Q: A loop histidine on this Bacteroidota glutaredoxin sits where both chains of an antibody Fv meet it.

The target is: MKKLELYTTFACPHCKTMKRTISEVLPEFEGQFQFSEISASSPIGYIKSLKNNIHSAPTLLIDGRVMARTALSKTELINLLKSEL

The starting Fv is: VH: EVQLVESGGGLVQPGGSLRLSCATSGYSFDYTVIHWVRQAPGKGLEWVASIKPFFSSTNYNQRFKGRFTISLDKSKRTAYLQMNSLRAEDTAVYYCASGFFSAIDYWGQGTLVTVSS VL: DIQMTQSPSSLSASVGDRVTITCRASQSIYSGGLNFLHWYQQKPGKAPKVLISYASSLASGVPSRFSGSGSGTDFTLTISSLQPEDFATYYCQHSKGGTYTFGQGTKVEIK

Structure prediction before any mutation:
Amino acid sequence: MKKLELYTTFACPHCKTMKRTISEVLPEFEGQFQFSEISASSPIGYIKSLKNNIHSAPTLLIDGRVMARTALSKTELINLLKSEL
Amino acid sequence: EVQLVESGGGLVQPGGSLRLSCATSGYSFDYTVIHWVRQAPGKGLEWVASIKPFFSSTNYNQRFKGRFTISLDKSKRTAYLQMNSLRAEDTAVYYCASGFFSAIDYWGQGTLVTVSS
Amino acid sequence: DIQMTQSPSSLSASVGDRVTITCRASQSIYSGGLNFLHWYQQKPGKAPKVLISYASSLASGVPSRFSGSGSGTDFTLTISSLQPEDFATYYCQHSKGGTYTFGQGTKVEIK
């Protein structure tokens, strides 16, 4: 099972859009990705963002590798997740 | 809603001192970078200094090191710019600005500092 | 210190024109897979606002006619079809190494 991590910040409309897209797509990949949101506007998330060189939100990681630094469309996310299987 | 409100600008004599304040509200103050950026009349933007509240760490434009000091009062969620030994060329609008990363996402409306005899 | 040079210093254009503004850094501002280059718009009497972060990422609420490109030392802001509200001054800015240096600005004026 691969880790799917989304780094977000406070007051981030693109982050809201990306979270909605993930919620719509992820059921098609059930059991293959474990999703978590990491807020860079929180103590632990801020430290993690520094360690992982997160410089924008939303930023999507798969197993610690940066896969996107912007919100993705539904089609883009599906293609990305398929390419990681 | 994110708000940055500058205050403390005004008329000051050459050689004088002035402290600017930047009151912040509506966001997670600690996990940001707060900047002072100035703009002389008819001129471009010039970065003055930055502070990261979480670490209380500062960076300065070398042009102002020794004369200008950025600081915080975390309990008031307020940043300051102490300006000493002011010169006519320091006349500018001073903006308080902030971002979660290195882009500057939020800007106040600025406070005017005039250094004149 | 990394110097930022914009070109042109000013330009005149008509509504509907394609506008390009360039920004050159005196040394590379690419690091860790990112270009530490941001673009800002400022209208007279107003504070700047961010248009593009990290060379090409459009800020929230910014129209899609704005785009950014380039890498390393050479960067371009493009407005594909200039609108009346786009007459303003545009600044590039690097943020590499914890310092923040602006270009001198490019004033876009109505022809």

How does the antibody sit on it?

A: Antibody residues carry H: for heavy or L: for light, target residues have no prefix, and numbering runs sequentially along each chain. H:Phe101, L:Leu34, L:Phe36 and L:Tyr54 surround that histidine, His55. Other heavy-chain aromatics cover the loop at Thr9 and Phe10 and the helix around Tyr46. All structures and binding effects here are computed, and would take experiments to confirm.

Q: The first trial is H:S28Y, at a CDR-H1 serine that grazes Ser41. What happens?

A: The modelled interface holds about level. The tyrosine reaches Phe10 without evident benefit, so the starting design remains the parent, meaning the best so far.

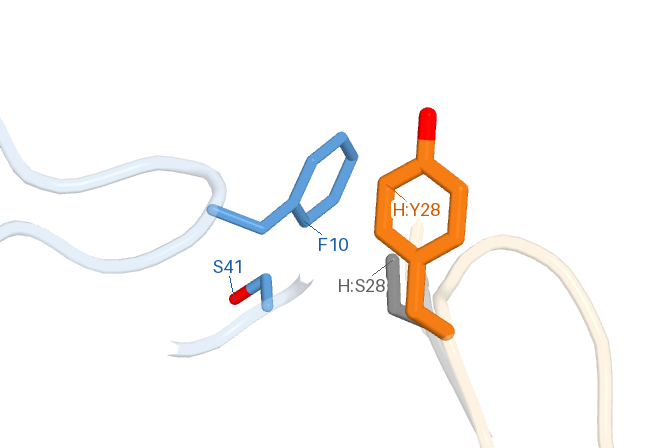
H:S28Y beside Phe10 and Ser41, with the old side chain gray, the new one orange and target residues blue. Only one of the repeated predictions is pictured each time, with dashes for its possible hydrogen bonds; a bond that most other predictions lack is treated as absent in the text.

Q: What about H:F55G with H:F100L? H:Phe55 lies against Tyr46 and Leu50, and H:Phe100 against Thr9 and Phe10.

A: The pair is predicted to weaken binding greatly, and no reliable bound structure emerges. Removing both rings probably costs too much nonpolar packing.

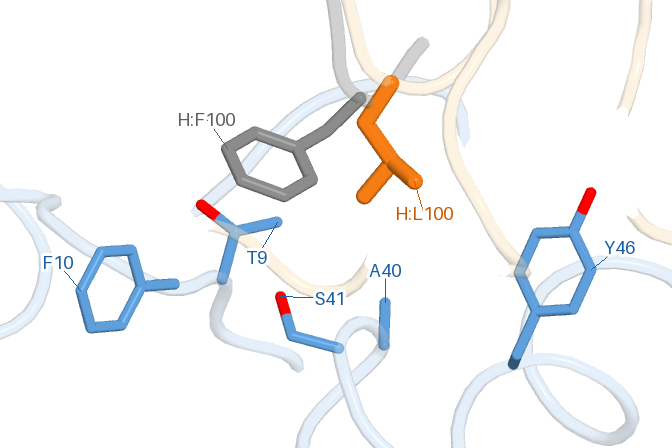
H:F100L overlaid on the parent's pose, near Thr9, Phe10 and Tyr46.

Q: And H:F100L with H:Y106V and L:L34S? Besides the ring on Thr9 and Phe10, that changes a tyrosine brushing Ala11 and a leucine against His55 and Arg69.

A: The modelled interface deteriorates sharply, leaving the antibody's placement uncertain. Suspicion falls on H:F100L, shared with the previous trial, but it is never tested alone.

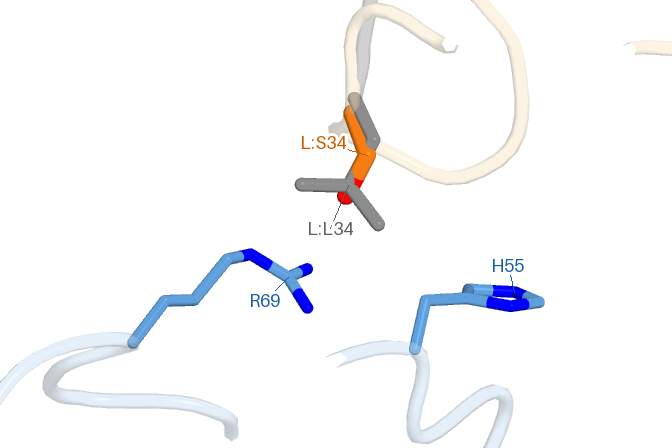
L:L34S overlaid on the parent's pose, beside His55 and Arg69.

Q: H:F100W and H:F101Y change neighbouring CDR-H3 rings. The first covers Thr9 and Phe10, while the second meets Thr9 and the loop from Ile54 to Ala57. How do they fare?

A: Binding is predicted to weaken greatly, with no dependable complex. Both residues remain aromatic, so their extra bulk or polar groups may fit poorly.

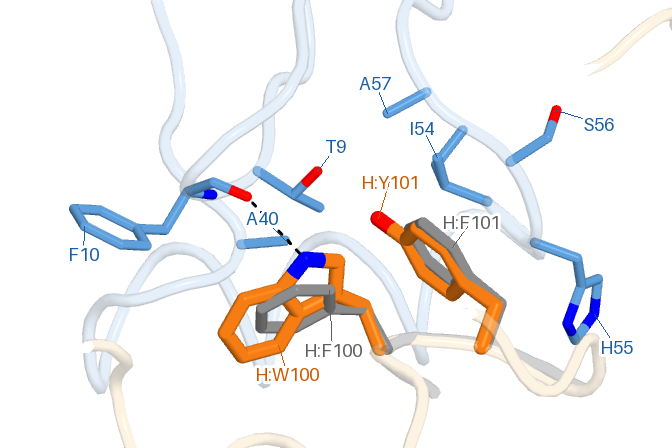
H:F100W and H:F101Y with Thr9, Phe10 and the loop around His55.

Q: Next come H:G26N, where glycine skims Phe10, and H:S102D, where serine has no lasting target contact. What follows?

A: The modelled interface improves, and this becomes the parent. The asparagine still only skims Phe10, the aspartate finds no steady partner, and H:Tyr27 loses its packing on Phe10. The contacts don't explain the gain.

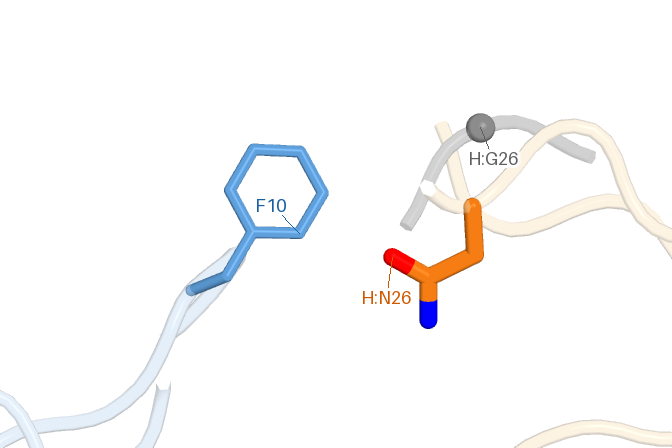
H:G26N next to Phe10.

Q: What of H:T32A, at a threonine without steady target contact, plus H:F100R, at the ring on Thr9 and Phe10?

A: They are predicted to weaken binding severely, and the complex is left undefined. A charged, flexible arginine is plausibly a poor substitute against Phe10, though the alanine could contribute.

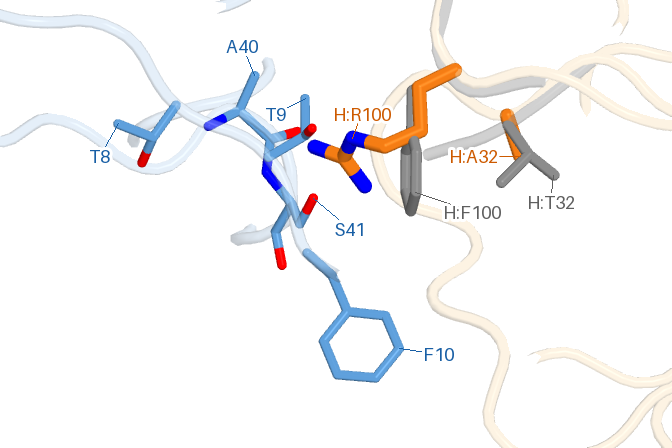
H:F100R and H:T32A overlaid on the parent's pose, near Thr9 and Phe10.

Q: In CDR-L1, L:Ser31 has no stable contact and L:Gly32 just reaches Arg69. What do L:S31G and L:G32Y do?

A: They are predicted to strengthen binding, and both are kept. L:Tyr32 rests against Asn53 and His55, with a backbone hydrogen bond to Arg69. Elsewhere, L:Leu58 gains a backbone hydrogen bond to His14, while H:Phe55 stops packing against Tyr46, and L:Tyr54 against His55. The new ring probably fills unused space, perhaps helped by the flexible glycine beside it.

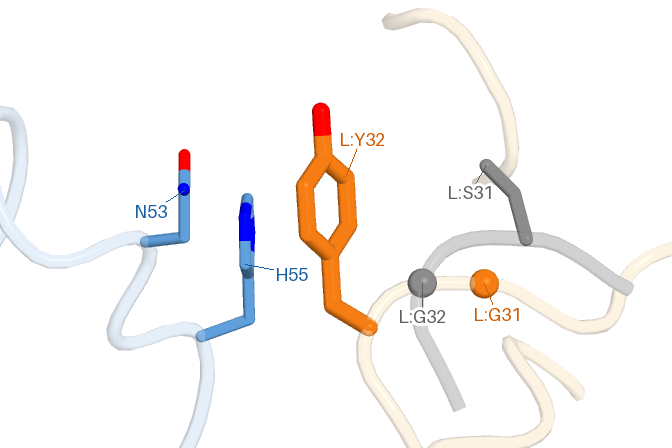
L:S31G and L:G32Y with Asn53 and His55.

Q: The next trial combines H:F54K, H:F101L and L:Y32E. Those rings touch, respectively, Tyr46 and Ile47, Thr9 and the His55 loop, and Asn53 and His55. The result?

A: The modelled interface deteriorates badly, with no trustworthy placement. Exchanging three rings for two charges and a leucine likely strips away packing, but their effects can't be separated.

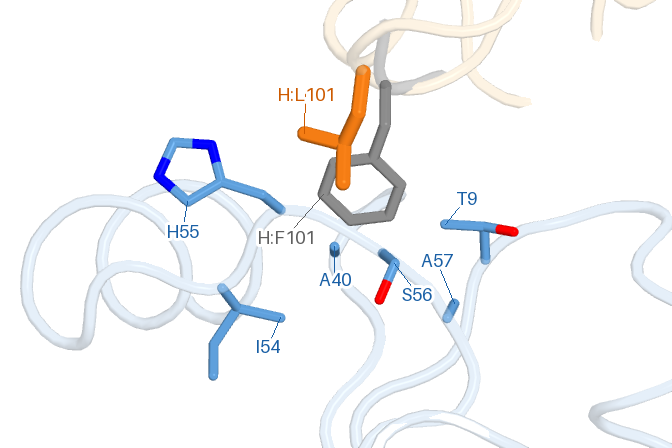
H:F101L overlaid on the parent's pose, near Thr9 and Ile54 through Ala57.

Q: How about H:F101W, H:Y106F and L:L58V? In this parent H:Phe101 meets Thr9 and the His55 loop, H:Tyr106 hydrogen-bonds to the Ala11 backbone, and L:Leu58 has its bond to His14.

A: Predicted binding weakens greatly. The tryptophan keeps the old contacts, adds Ala40 and hydrogen-bonds to the Ile54 backbone. However, H:Phe106, lacking a hydroxyl, loses Ala11, and L:Val58 only brushes His14. L:Tyr32 loses its His55 packing and Arg69 bond, although H:Phe55 packs against Tyr46 again, and L:Tyr54 against His55. The lost hydrogen bonds may outweigh the gains.

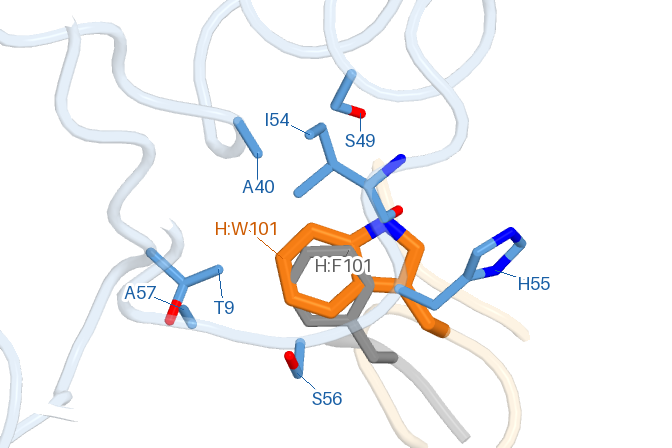
H:F101W among Thr9, Ala40, Ile54 and His55.

Q: And H:Y106K alone, at the tyrosine bonded to Ala11?

A: The modelled interface deteriorates steeply, and no convincing complex forms. Lysine can donate hydrogen bonds, but perhaps this position needs a rigid ring to aim the donor or support CDR-H3.

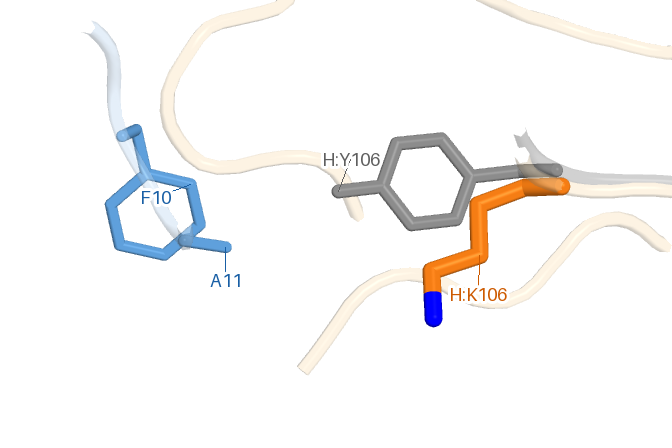
H:Y106K overlaid on the parent's pose, by Phe10 and Ala11.

Q: Now H:Y31F, H:F101R and L:S60D. H:Tyr31 covers Ser41, Ser42, Pro43 and Tyr46, H:Phe101 meets Thr9 and the His55 loop, and L:Ser60 touches Pro13. What is expected?

A: Binding is predicted to weaken drastically, and the new contacts can't be read reliably. Putting charges into closely packed positions is a likely cost, though the missing hydroxyl may matter too.

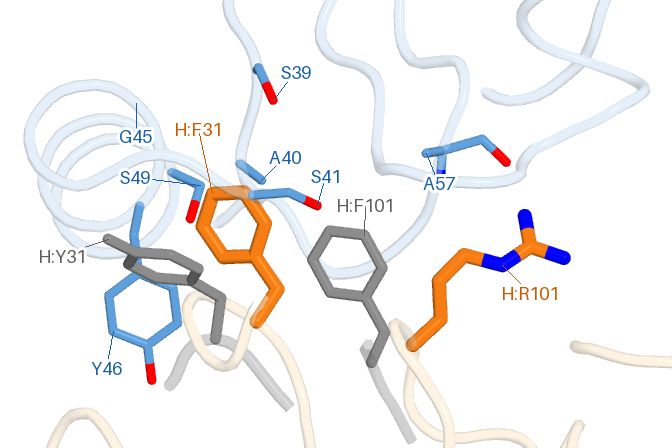
H:Y31F and H:F101R overlaid on the parent's pose, near Ser41, Tyr46 and Ala57.

Q: L:F36L changes a ring that leans on His55. How does that go?

A: The modelled interface improves, so the mutation joins the parent. Leucine makes no steady target contact, which leaves the gain unexplained. It might ease crowding around His55.

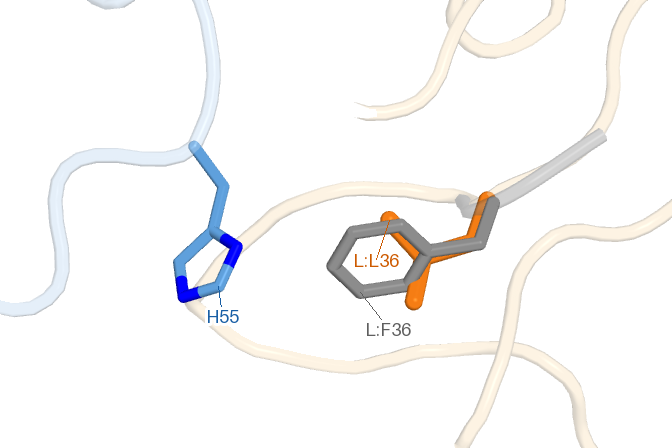
L:F36L beside His55.

Q: What about H:Y27V with L:Y54F? H:Tyr27 is back against Phe10 in this parent, and L:Tyr54 touches Ser56 and hydrogen-bonds to the His55 backbone.

A: Together they are predicted to weaken binding greatly, with no settled arrangement. Phenylalanine cannot make that hydrogen bond, a plausible cause that this trial doesn't isolate.

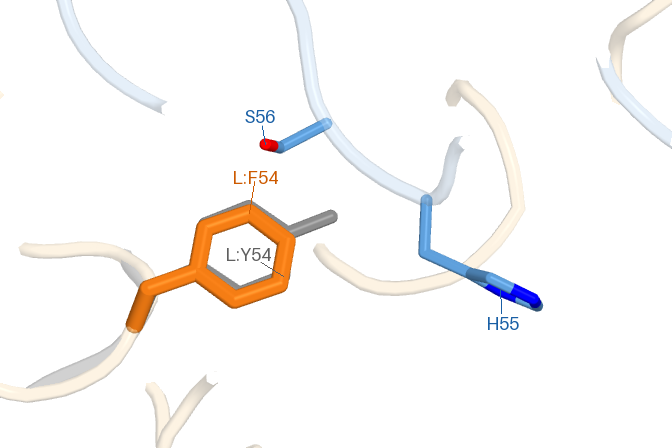
L:Y54F overlaid on the parent's pose, with His55 and Ser56.

Q: Then H:Y106R, L:G33N and L:A59Y? The tyrosine bonds to Ala11, the glycine grazes Arg69, and the alanine has no regular partner.

A: The modelled interface deteriorates heavily, and its geometry is uncertain. That echoes H:Y106K, so losing the tyrosine may be enough to account for it.

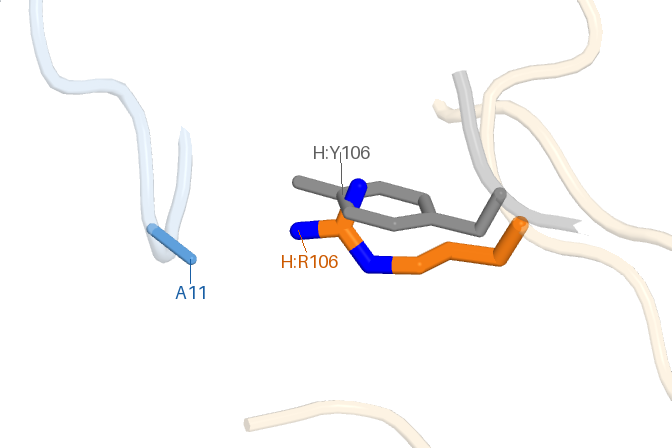
H:Y106R near Ala11.

Q: H:S28T changes a serine lightly touching Phe10 and Ser41. With it comes L:Y32G, at the tyrosine contacting Asn53, His55 and Arg69. Where does that lead?

A: Binding is predicted to weaken. The threonine packs against Phe10 and Ser41, and packing also appears between H:Asn26 and Phe10, H:Phe55 and Tyr46, and L:Tyr54 and His55. But L:Gly32 hardly reaches His55, and losing the ring and the Arg69 bond probably costs more.

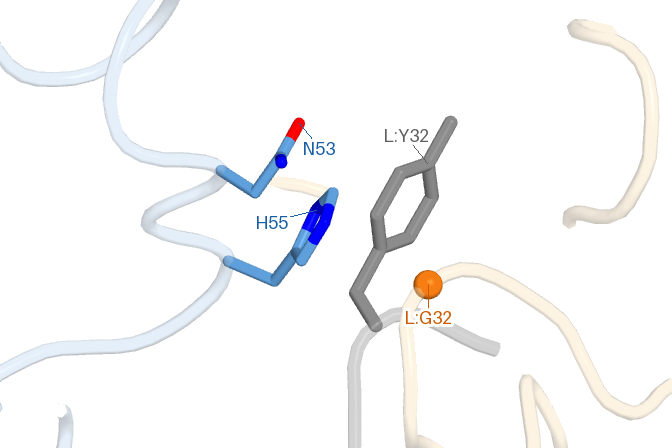
L:Y32G with Asn53 and His55.

Q: And H:Y27V, H:S28Y and L:Y32H together? These replace the tyrosine on Phe10, the serine grazing Phe10 and Ser41, and the tyrosine contacting Asn53, His55 and Arg69.

A: The modelled interface improves, and all three are kept. H:Val27 has no steady contact, but H:Tyr28 covers Phe10 and Ser41, apparently taking over. L:His32 gives up Asn53, keeps the His55 packing and Arg69 bond, and adds a hydrogen bond to His55. H:Phe55 also gains Ile47. No mutation earns sole credit, but tolerance of H:Y27V here points toward L:Y54F in their earlier pairing.

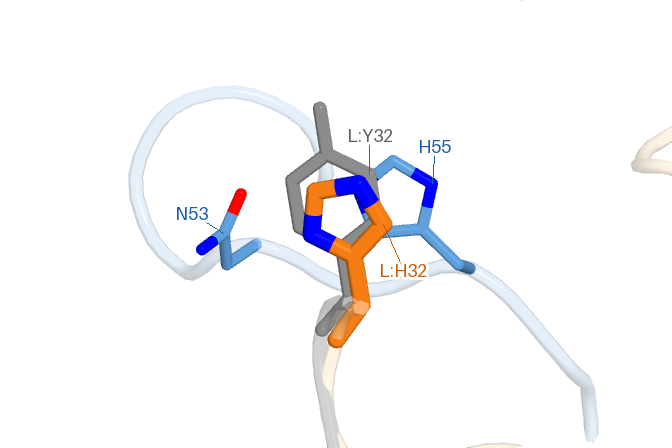
L:Y32H with Asn53 and His55.

Q: Which design is best overall?

A: That one, which is predicted to bind far more strongly than the start. Relative to the start, it carries H:G26N, H:Y27V, H:S28Y, H:S102D, L:S31G, L:G32H and L:F36L.

Its sequence is: VH: EVQLVESGGGLVQPGGSLRLSCATSNVYFDYTVIHWVRQAPGKGLEWVASIKPFFSSTNYNQRFKGRFTISLDKSKRTAYLQMNSLRAEDTAVYYCASGFFDAIDYWGQGTLVTVSS VL: DIQMTQSPSSLSASVGDRVTITCRASQSIYGHGLNLLHWYQQKPGKAPKVLISYASSLASGVPSRFSGSGSGTDFTLTISSLQPEDFATYYCQHSKGGTYTFGQGTKVEIK

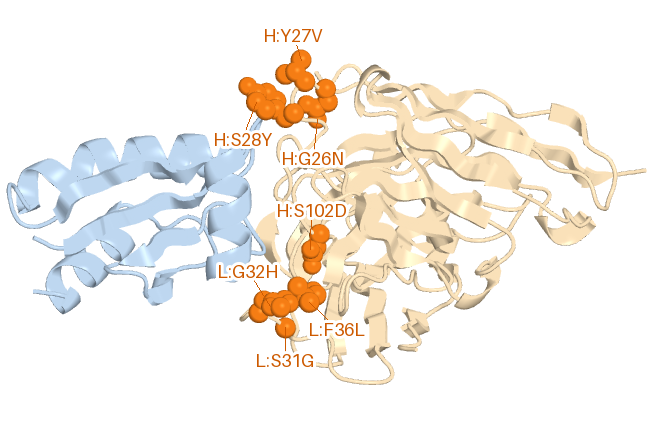
The final complex, with the target pale blue, the binder pale orange and side chains that differ from the start as orange spheres.

Q: So what does this target want from a binder?

A: The predictions favor aromatic packing supported by hydrogen bonds. H:Phe100 and H:Phe101 cover Thr9, Phe10 and the His55 loop, with H:Tyr28 also on Phe10, while H:Tyr31, H:Phe54 and H:Phe55 line the helix around Tyr46 and Ile47. Near His55, they favor histidine or tyrosine at L:32, tyrosine at L:54 and leucine over phenylalanine at L:36. Tyrosine is also preferred at H:106, where it can reach the Ala11 backbone.

They disfavor swapping interface rings for charged side chains, resizing either CDR-H3 phenylalanine, and removing hydroxyls that bond to the target's backbone, though most of that evidence comes from combined mutations.